# Nanobody variants against a GIY-YIG nuclease family protein from Nevskiaceae

Target sequence: MPDSPAPAPWYVYMLECTGDLLYTGVTPDVAQRFEKHRSGRGAAFTRINPPLRVLAALACENRSAALKAEAALKKRRRPAKLAWVRENPWPT

Starting nanobody, numbered sequentially: QVQLQESGGGLVQAGGSLRLSCAASGHTFSTYYMGWFRQAPGKEREFVGAINRKGDRTSYADSVKDRFTISRDNAKNTVYLEMNNLKPEDTAVYYCAAFDVLQLSDDPEDSVAYWGQGTQVTVSS

Predicted structure:
Amino acid sequence: MPDSPAPAPWYVYMLECTGDLLYTGVTPDVAQRFEKHRSGRGAAFTRINPPLRVLAALACENRSAALKAEAALKKRRRPAKLAWVRENPWPT
Amino acid sequence: QVQLQESGGGLVQAGGSLRLSCAASGHTFSTYYMGWFRQAPGKEREFVGAINRKGDRTSYADSVKDRFTISRDNAKNTVYLEMNNLKPEDTAVYYCAAFDVLQLSDDPEDSVAYWGQGTQVTVSS
Repeated sequence: MPDSPAPAPWYVYMLECTGDLLYTGVTPDVAQRFEKHRSGRGAAFTRINPPLRVLAALACENRSAALKAEAALKKRRRPAKLAWVRENPWPT
Repeated sequence: QVQLQESGGGLVQAGGSLRLSCAASGHTFSTYYMGWFRQAPGKEREFVGAINRKGDRTSYADSVKDRFTISRDNAKNTVYLEMNNLKPEDTAVYYCAAFDVLQLSDDPEDSVAYWGQGTQVTVSS
């Protein structure tokens, strides 16, 4: 067995939520994070607008890289967010 | 632009109640989610709760759940925070916030488009 496994990637991801809303976040485990959101244990806004599905995710080298990517992504206008979704399908 | 002004803060004894109001002026109050944050001395500002456009869905921080209630009156461009069973730990400056629903993320502060000026709430033992 490897003694020094490679660090797990972090993801920037996007959800479709009720009310036709888009939600961004970062996580080391997209499926687990989605289930937290769906169960009402995820975040303030996904308790108000529950998630419908994961639209997209992009693997990043580490948490800092994912946070930088998330910051840039959440500022995009909706058409650019949807272009990013088409470019970054999940699961791949 | 939206301008937000809180009122209703003050000194209250532990176990007491207080209602904060936040009057909004400017365009399109009814298109924003609204909410409250607080900042105690020497601590980071923390999320208290949020309410959707219609006023029929809310979310609260665990520390205030079941004691605090957010409501809104879109005809009066006003959001409210009803605080019950107050504790000394609730002492803080309370800020009204308007959220940009196009930028929702895990950290609610990142979604804030407009902040109020803040109102002091002090809970004595």

All structures here, and all judgments of whether a replacement helps binding, are computed rather than measured.

## Alanine 50 to proline, arginine 57 to tryptophan, serine 105 to threonine

This variant is far inferior to the start by the score, and has no reliable pose. In the starting binder, Arg57 of CDR2 hydrogen-bonds to the backbone of target Arg47 and Ile48, while Ala50 and Ser105 only graze the target. Tryptophan may not reproduce those bonds, and proline may distort the binder's strand.

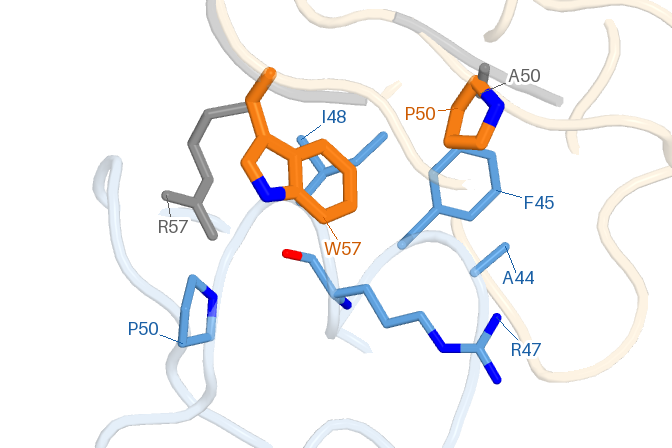
Arginine 57 to tryptophan and alanine 50 to proline, overlaid on the earlier pose near target Phe45, Arg47 and Ile48, with old side chains gray, new ones orange and target residues blue. Here and below, any dashes link polar atoms that lie close in one sampled model; the text counts only contacts that most of the models share.

## Glutamine 103 to tyrosine, leucine 104 to aspartate

Predicted binding is greatly reduced, again without a trustworthy pose. In CDR3, Gln103 makes little contact, but Leu104 rests on target Phe45 and pairs backbones with target Thr24. Placing a charge against that aromatic ring is a plausible cause.

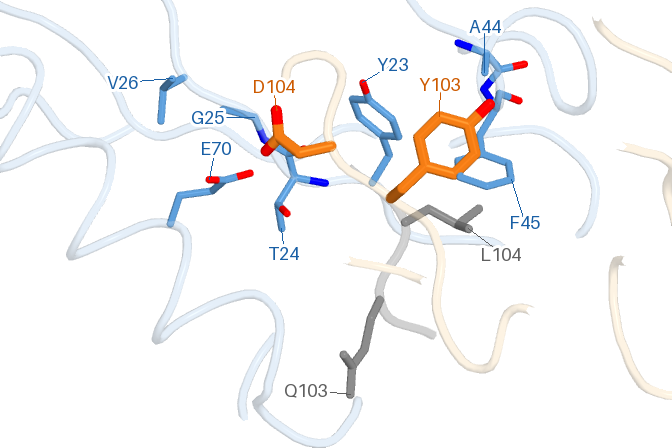
Leucine 104 to aspartate and glutamine 103 to tyrosine, overlaid on the earlier pose near target Tyr23, Thr24 and Phe45.

## Alanine 50 to leucine, leucine 102 to lysine, leucine 104 to methionine

The predicted effect is positive, and this becomes the best design so far. Leu50 packs against target Ala44, Phe45 and Ile48, a patch alanine hardly reached. Met104 keeps leucine's contacts and extends to target Cys17, Leu21 and Tyr23. Lys102 preserves a backbone hydrogen bond to target Lys81. Fuller hydrophobic packing probably outweighs the small losses at binder Tyr33 and Pro108, though no replacement is tested alone.

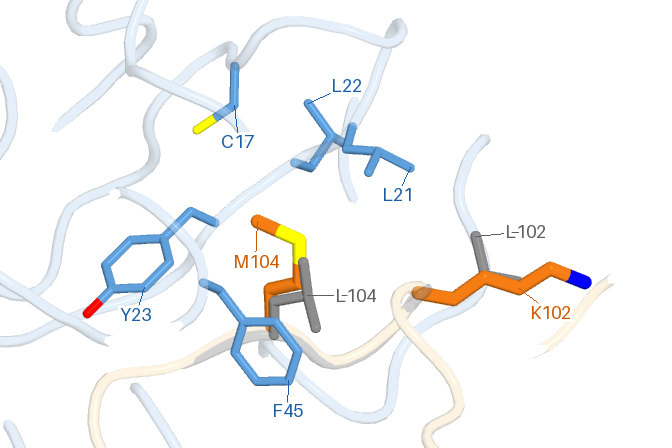
Leucine 104 to methionine and leucine 102 to lysine, with target Cys17, Leu21, Tyr23 and Phe45.

## Threonine 58 to valine, glutamine 103 to glycine

Predicted binding is essentially unchanged, and neither replacement is kept. Both positions look peripheral: binder residue 58 skims target Ile48 before and after, and Gly103, like glutamine, only brushes target Lys81.

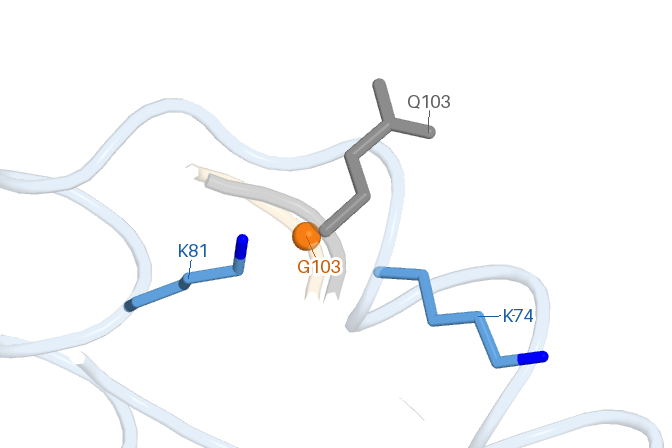
Glutamine 103 to glycine, with target Lys74 and Lys81.

## Tyrosine 33 to serine, proline 108 to isoleucine, aspartate 110 to valine

By the score, this variant is inferior to the best design so far. Tyr33 in CDR1 packs on target Phe45 and Ile48 and hydrogen-bonds to target Asn49; serine is too short to do the same. Val110 gives up the salt bridge to target Lys74. Ile108 gains packing on target Phe45, apparently too little to compensate.

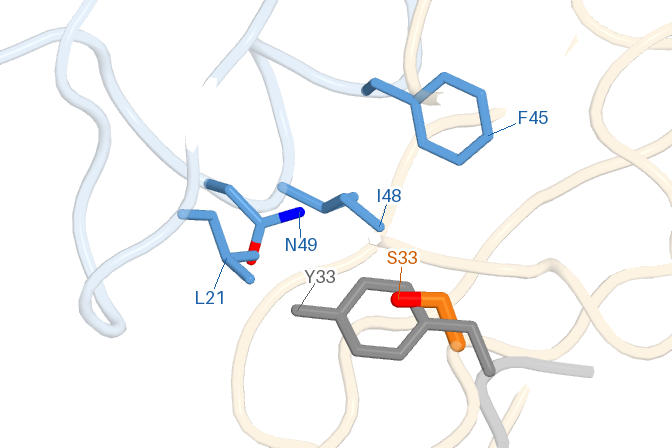
Tyrosine 33 to serine, with target Phe45, Ile48 and Asn49.

## Asparagine 52 to tryptophan, serine 59 to tryptophan

The predicted effect is strongly negative. Trp52 gains packing on target Ile48, but Trp59 loses that contact and serine's hydrogen bond to the target Ala44 backbone. Binder Arg57 and Tyr60 also lose their bonds to target Arg47, suggesting that the large rings disturb CDR2's close fit.

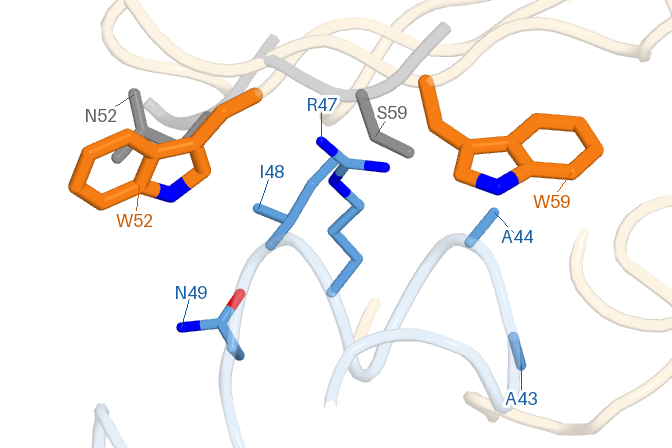
Serine 59 and asparagine 52 to tryptophan, with target Ala44, Arg47 and Ile48.

## Leucine 50 to isoleucine, isoleucine 51 to leucine, serine 59 to arginine

Predicted binding falls sharply, and no dependable pose emerges. Binder Ile51 has little contact to lose, whereas Leu50 and Ser59 sit against target Ala44 and Ile48. Arginine at 59 could crowd this spot and repel target Arg47.

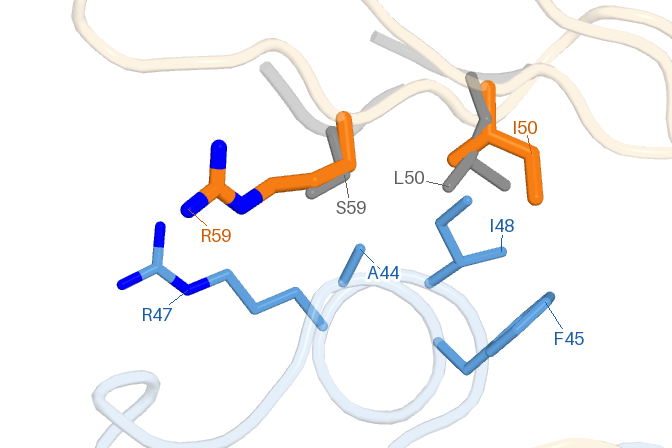
Serine 59 to arginine and leucine 50 to isoleucine, with target Ala44, Phe45, Arg47 and Ile48.

## Tyrosine 33 to leucine, threonine 58 to asparagine, serine 105 to alanine

This variant is much inferior by the score. Leu33 still meets target Phe45 but loses Ile48 and the hydrogen bond to Asn49, so hydrophobicity alone seems insufficient here. Asn58 stays marginal and Ala105 packs on target Lys74, while binder Ser59 and Tyr60 lose hydrogen bonds to target Ala44 and Arg47, respectively.

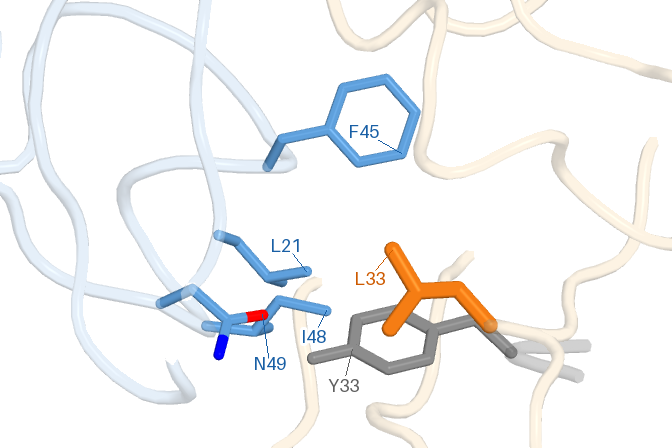
Tyrosine 33 to leucine, with target Phe45, Ile48 and Asn49.

## Leucine 50 to lysine, serine 59 to tryptophan, methionine 104 to phenylalanine

Predicted binding is severely reduced, leaving the pose uncertain. Lys50 brings charge to the target's hydrophobic Phe45 and Ile48, Trp59 removes a hydrogen-bonding hydroxyl, and Phe104 puts a rigid ring where flexible methionine fitted. Any of these could be responsible.

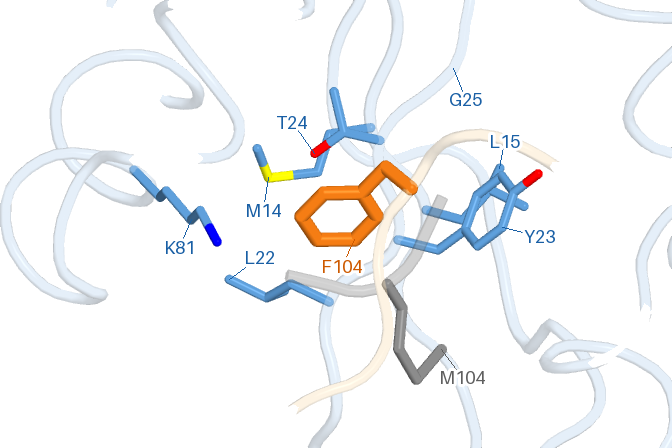
Methionine 104 to phenylalanine, overlaid on the earlier pose near target Leu22, Tyr23 and Thr24.

## Tyrosine 33 to tryptophan, threonine 58 to asparagine, phenylalanine 99 to asparagine

The variant has a large negative predicted effect. Trp33 packs more widely, reaching target Leu21, but lacks tyrosine's hydrogen bond to target Asn49. Asn58 remains peripheral. In CDR3, Asn99 abandons phenylalanine's contact with target Phe45, which binder Leu50 also loses. Uncovering that ring is probably costly.

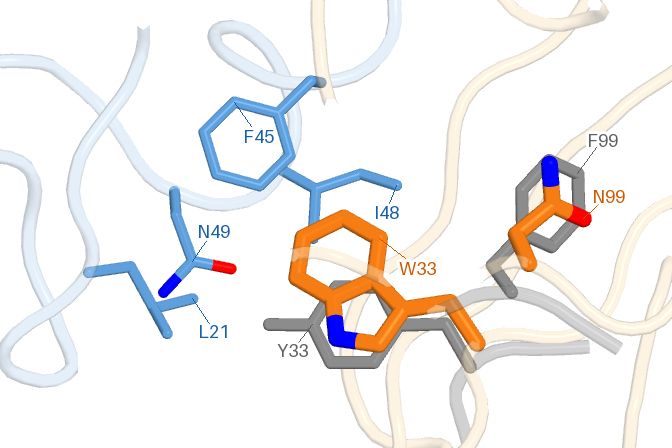
Tyrosine 33 to tryptophan and phenylalanine 99 to asparagine, with target Leu21, Phe45, Ile48 and Asn49.

## Leucine 50 to isoleucine, arginine 57 to leucine, aspartate 106 to lysine

The score places this variant far below the best design so far. Asp106 in CDR3 forms a salt bridge with target Arg33 and a side-chain hydrogen bond with target Tyr23; lysine loses both and may repel the arginine. Leu57 still packs on target Ile48 but cannot make arginine's hydrogen bonds, and Ile50 misses target Ala44.

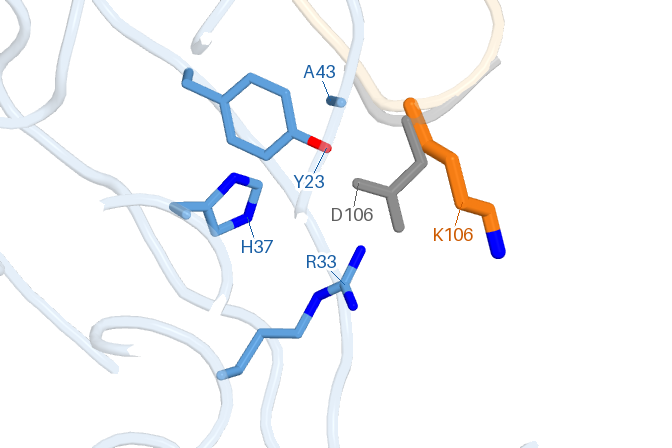
Aspartate 106 to lysine, with target Tyr23 and Arg33.

## Glutamine 103 to glycine, serine 105 to tyrosine

Predicted binding is improved, making this the best design so far. Where serine hardly engaged, Tyr105 packs on target Thr24 and Lys74 and hydrogen-bonds to Lys81. Its ring suits lysine's hydrocarbon stem, and its hydroxyl suits a charged tip. Binder Lys102 loses its bond to target Lys81, but Met104 adds packing on target Leu22 and Asn49 and a backbone bond to Leu22.

Gly103 makes almost no contact and appeared earlier in a neutral variant. Tyrosine is therefore the likelier contributor, although glycine may help the loop settle.

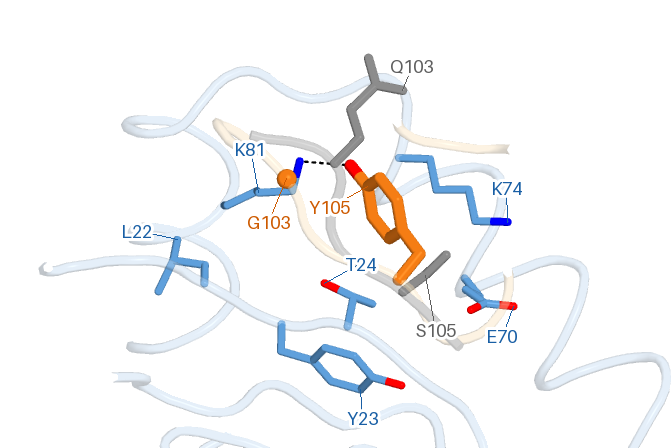
Serine 105 to tyrosine and glutamine 103 to glycine, with target Leu22, Thr24, Lys74 and Lys81.

## Leucine 50 to tryptophan, asparagine 52 to tyrosine, serine 59 to methionine

The predicted effect is heavily negative, with no convincing pose. All three original CDR2 residues pack on target Ile48, and enlarging them together probably overfills the space around it.

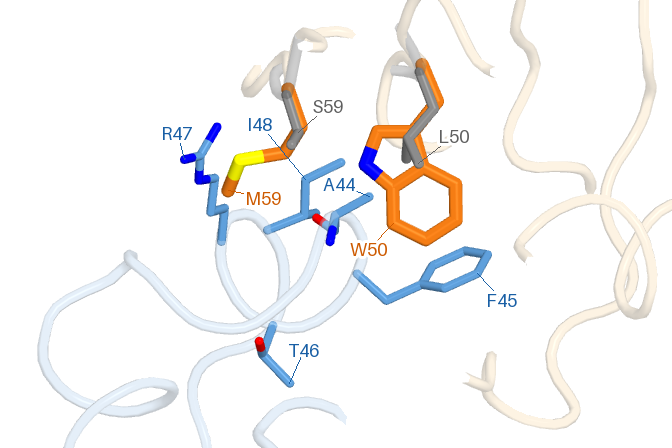
Leucine 50 to tryptophan and serine 59 to methionine, overlaid on the earlier pose near target Ala44, Phe45 and Ile48.

## Valine 101 to methionine, glycine 103 to arginine, aspartate 110 to threonine

This CDR3 variant is far inferior by the score. Met101 keeps valine's contact with target Phe45 but loses Leu21, and Thr110 forfeits the salt bridge to target Lys74. Arg103 bonds to that lysine's backbone, yet adds positive charge to an already basic area. Binder Met104 also loses some packing.

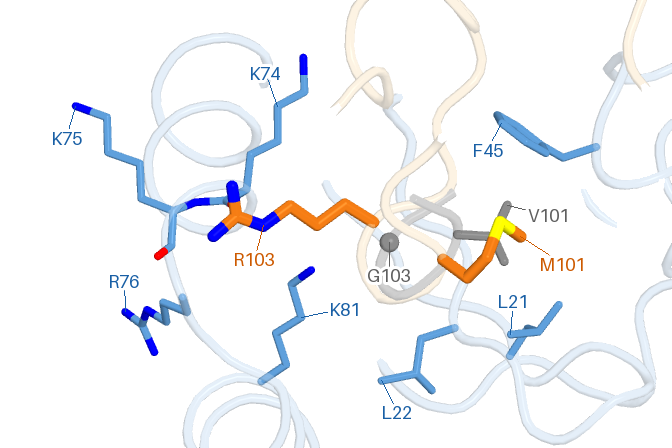
Valine 101 to methionine and glycine 103 to arginine, with target Leu21, Phe45 and Lys74.

## Tyrosine 33 to lysine, glycine 103 to serine, methionine 104 to leucine

Predicted binding drops steeply. Lys33 retains tyrosine's contacts, though with a charge beside hydrophobic residues, and Ser103 makes little contact. Leu104 keeps the backbone pairing but packs only on target Phe45, losing Cys17, Leu21, Leu22, Tyr23 and Asn49. Methionine's longer, unbranched chain seems to fit this site better.

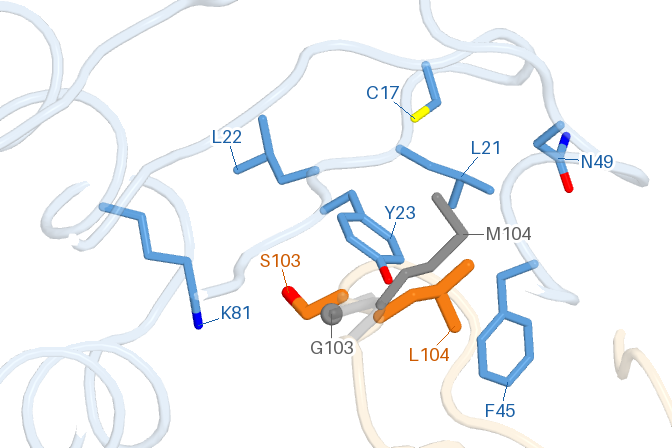
Methionine 104 to leucine and glycine 103 to serine, with target Cys17, Leu21, Tyr23 and Phe45.

## Asparagine 52 to histidine, proline 108 to arginine

Here predicted binding is much reduced, and the pose is unreliable. Binder Asn52 lies against target Ile48, and Pro108 against target Phe45. Histidine may crowd the former site, while arginine adds charge at the latter and removes proline's restraint on CDR3.

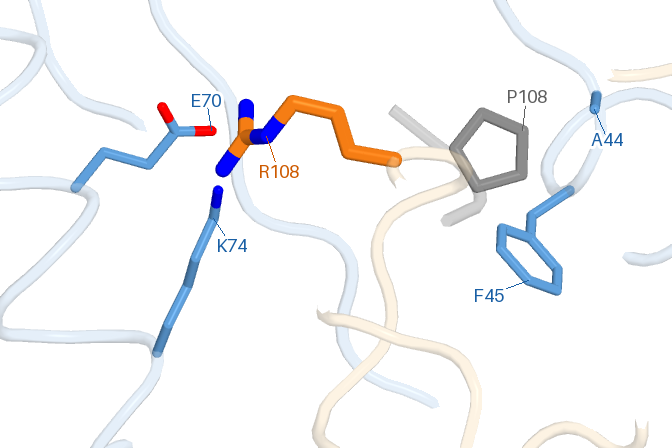
Proline 108 to arginine, overlaid on the earlier pose near target Ala44, Phe45 and Lys74.

## Leucine 50 to alanine, arginine 53 to tryptophan, tyrosine 105 to serine

The variant is inferior by the score. Ala50 gives up leucine's packing, and Ser105 retains target Lys74 but loses Thr24 and Lys81. Binder position 53 in CDR2 makes no lasting contact with either side chain. This supports the value of Leu50 and Tyr105 without separating their contributions.

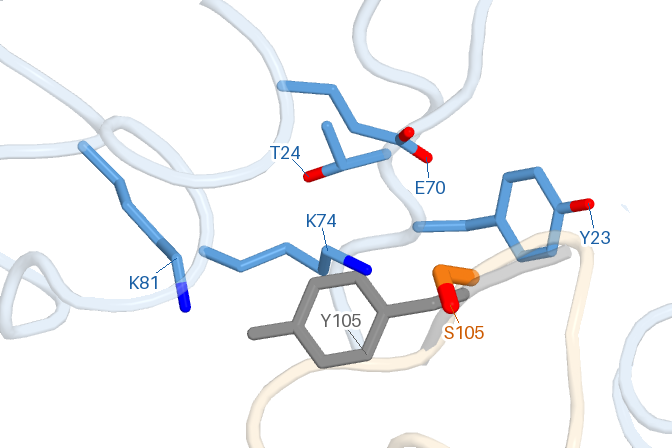
Tyrosine 105 to serine, with target Thr24, Lys74 and Lys81.

## Leucine 50 to isoleucine, asparagine 52 to leucine

The predicted effect is negative and large. Ile50 again misses target Ala44, while Leu52 packs on target Ile48 as asparagine did. Binder Ser59 loses its hydrogen bond to target Ala44, and Val101 its packing on target Leu21 and Phe45. Even modest changes of shape in CDR2 appear able to unsettle CDR3.

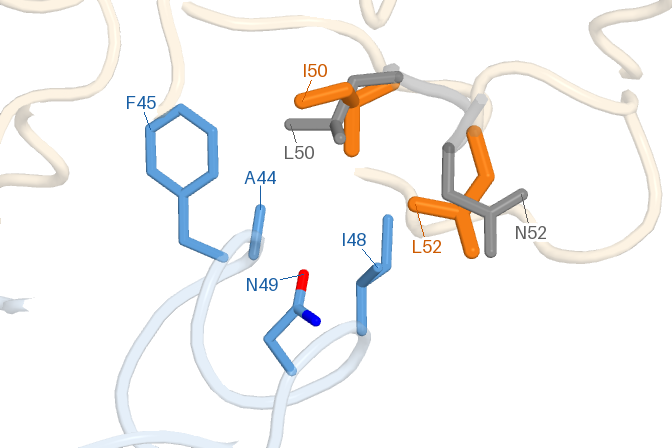
Leucine 50 to isoleucine and asparagine 52 to leucine, with target Ala44, Phe45 and Ile48.

## What the target wants from a binder

The best design overall carries Leu50, Lys102, Gly103, Met104 and Tyr105. It is far superior to the start by the score, and its predicted interface is moderately confident.

Final sequence: QVQLQESGGGLVQAGGSLRLSCAASGHTFSTYYMGWFRQAPGKEREFVGLINRKGDRTSYADSVKDRFTISRDNAKNTVYLEMNNLKPEDTAVYYCAAFDVKGMYDDPEDSVAYWGQGTQVTVSS

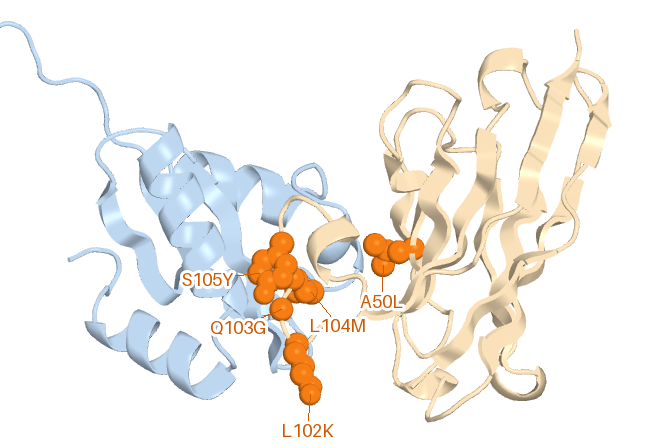
The final complex, with the target pale blue, the binder pale orange and side chains that differ from the start as orange spheres.

The predictions favor close hydrophobic packing around the target's helical Ala44, Phe45 and Ile48. Binder Leu50, Phe99, Val101 and Pro108 supply it, along with Tyr33, whose hydroxyl also reaches target Asn49. Nearby, they favor compact Asn52 and Ser59, with Arg57, Ser59 and Tyr60 hydrogen-bonding to this part of the target.

Along the target strand from Leu21 to Thr24, they favor a long, flexible methionine at binder position 104, anchored by backbone pairing. The target's basic residues suit tyrosine at 105, against Lys74 and Lys81, and aspartates at 106 and 110, paired with Arg33 and Lys74. Binder Lys102 sits near the like charge of target Arg77 and has no demonstrated benefit of its own.

Because replacements came in groups, the warnings are inferences. The predictions argue against enlarging binder positions 52 and 59, using isoleucine at 50, placing charge against target Phe45, or removing the hydrogen bonds and salt bridges around that hydrophobic patch.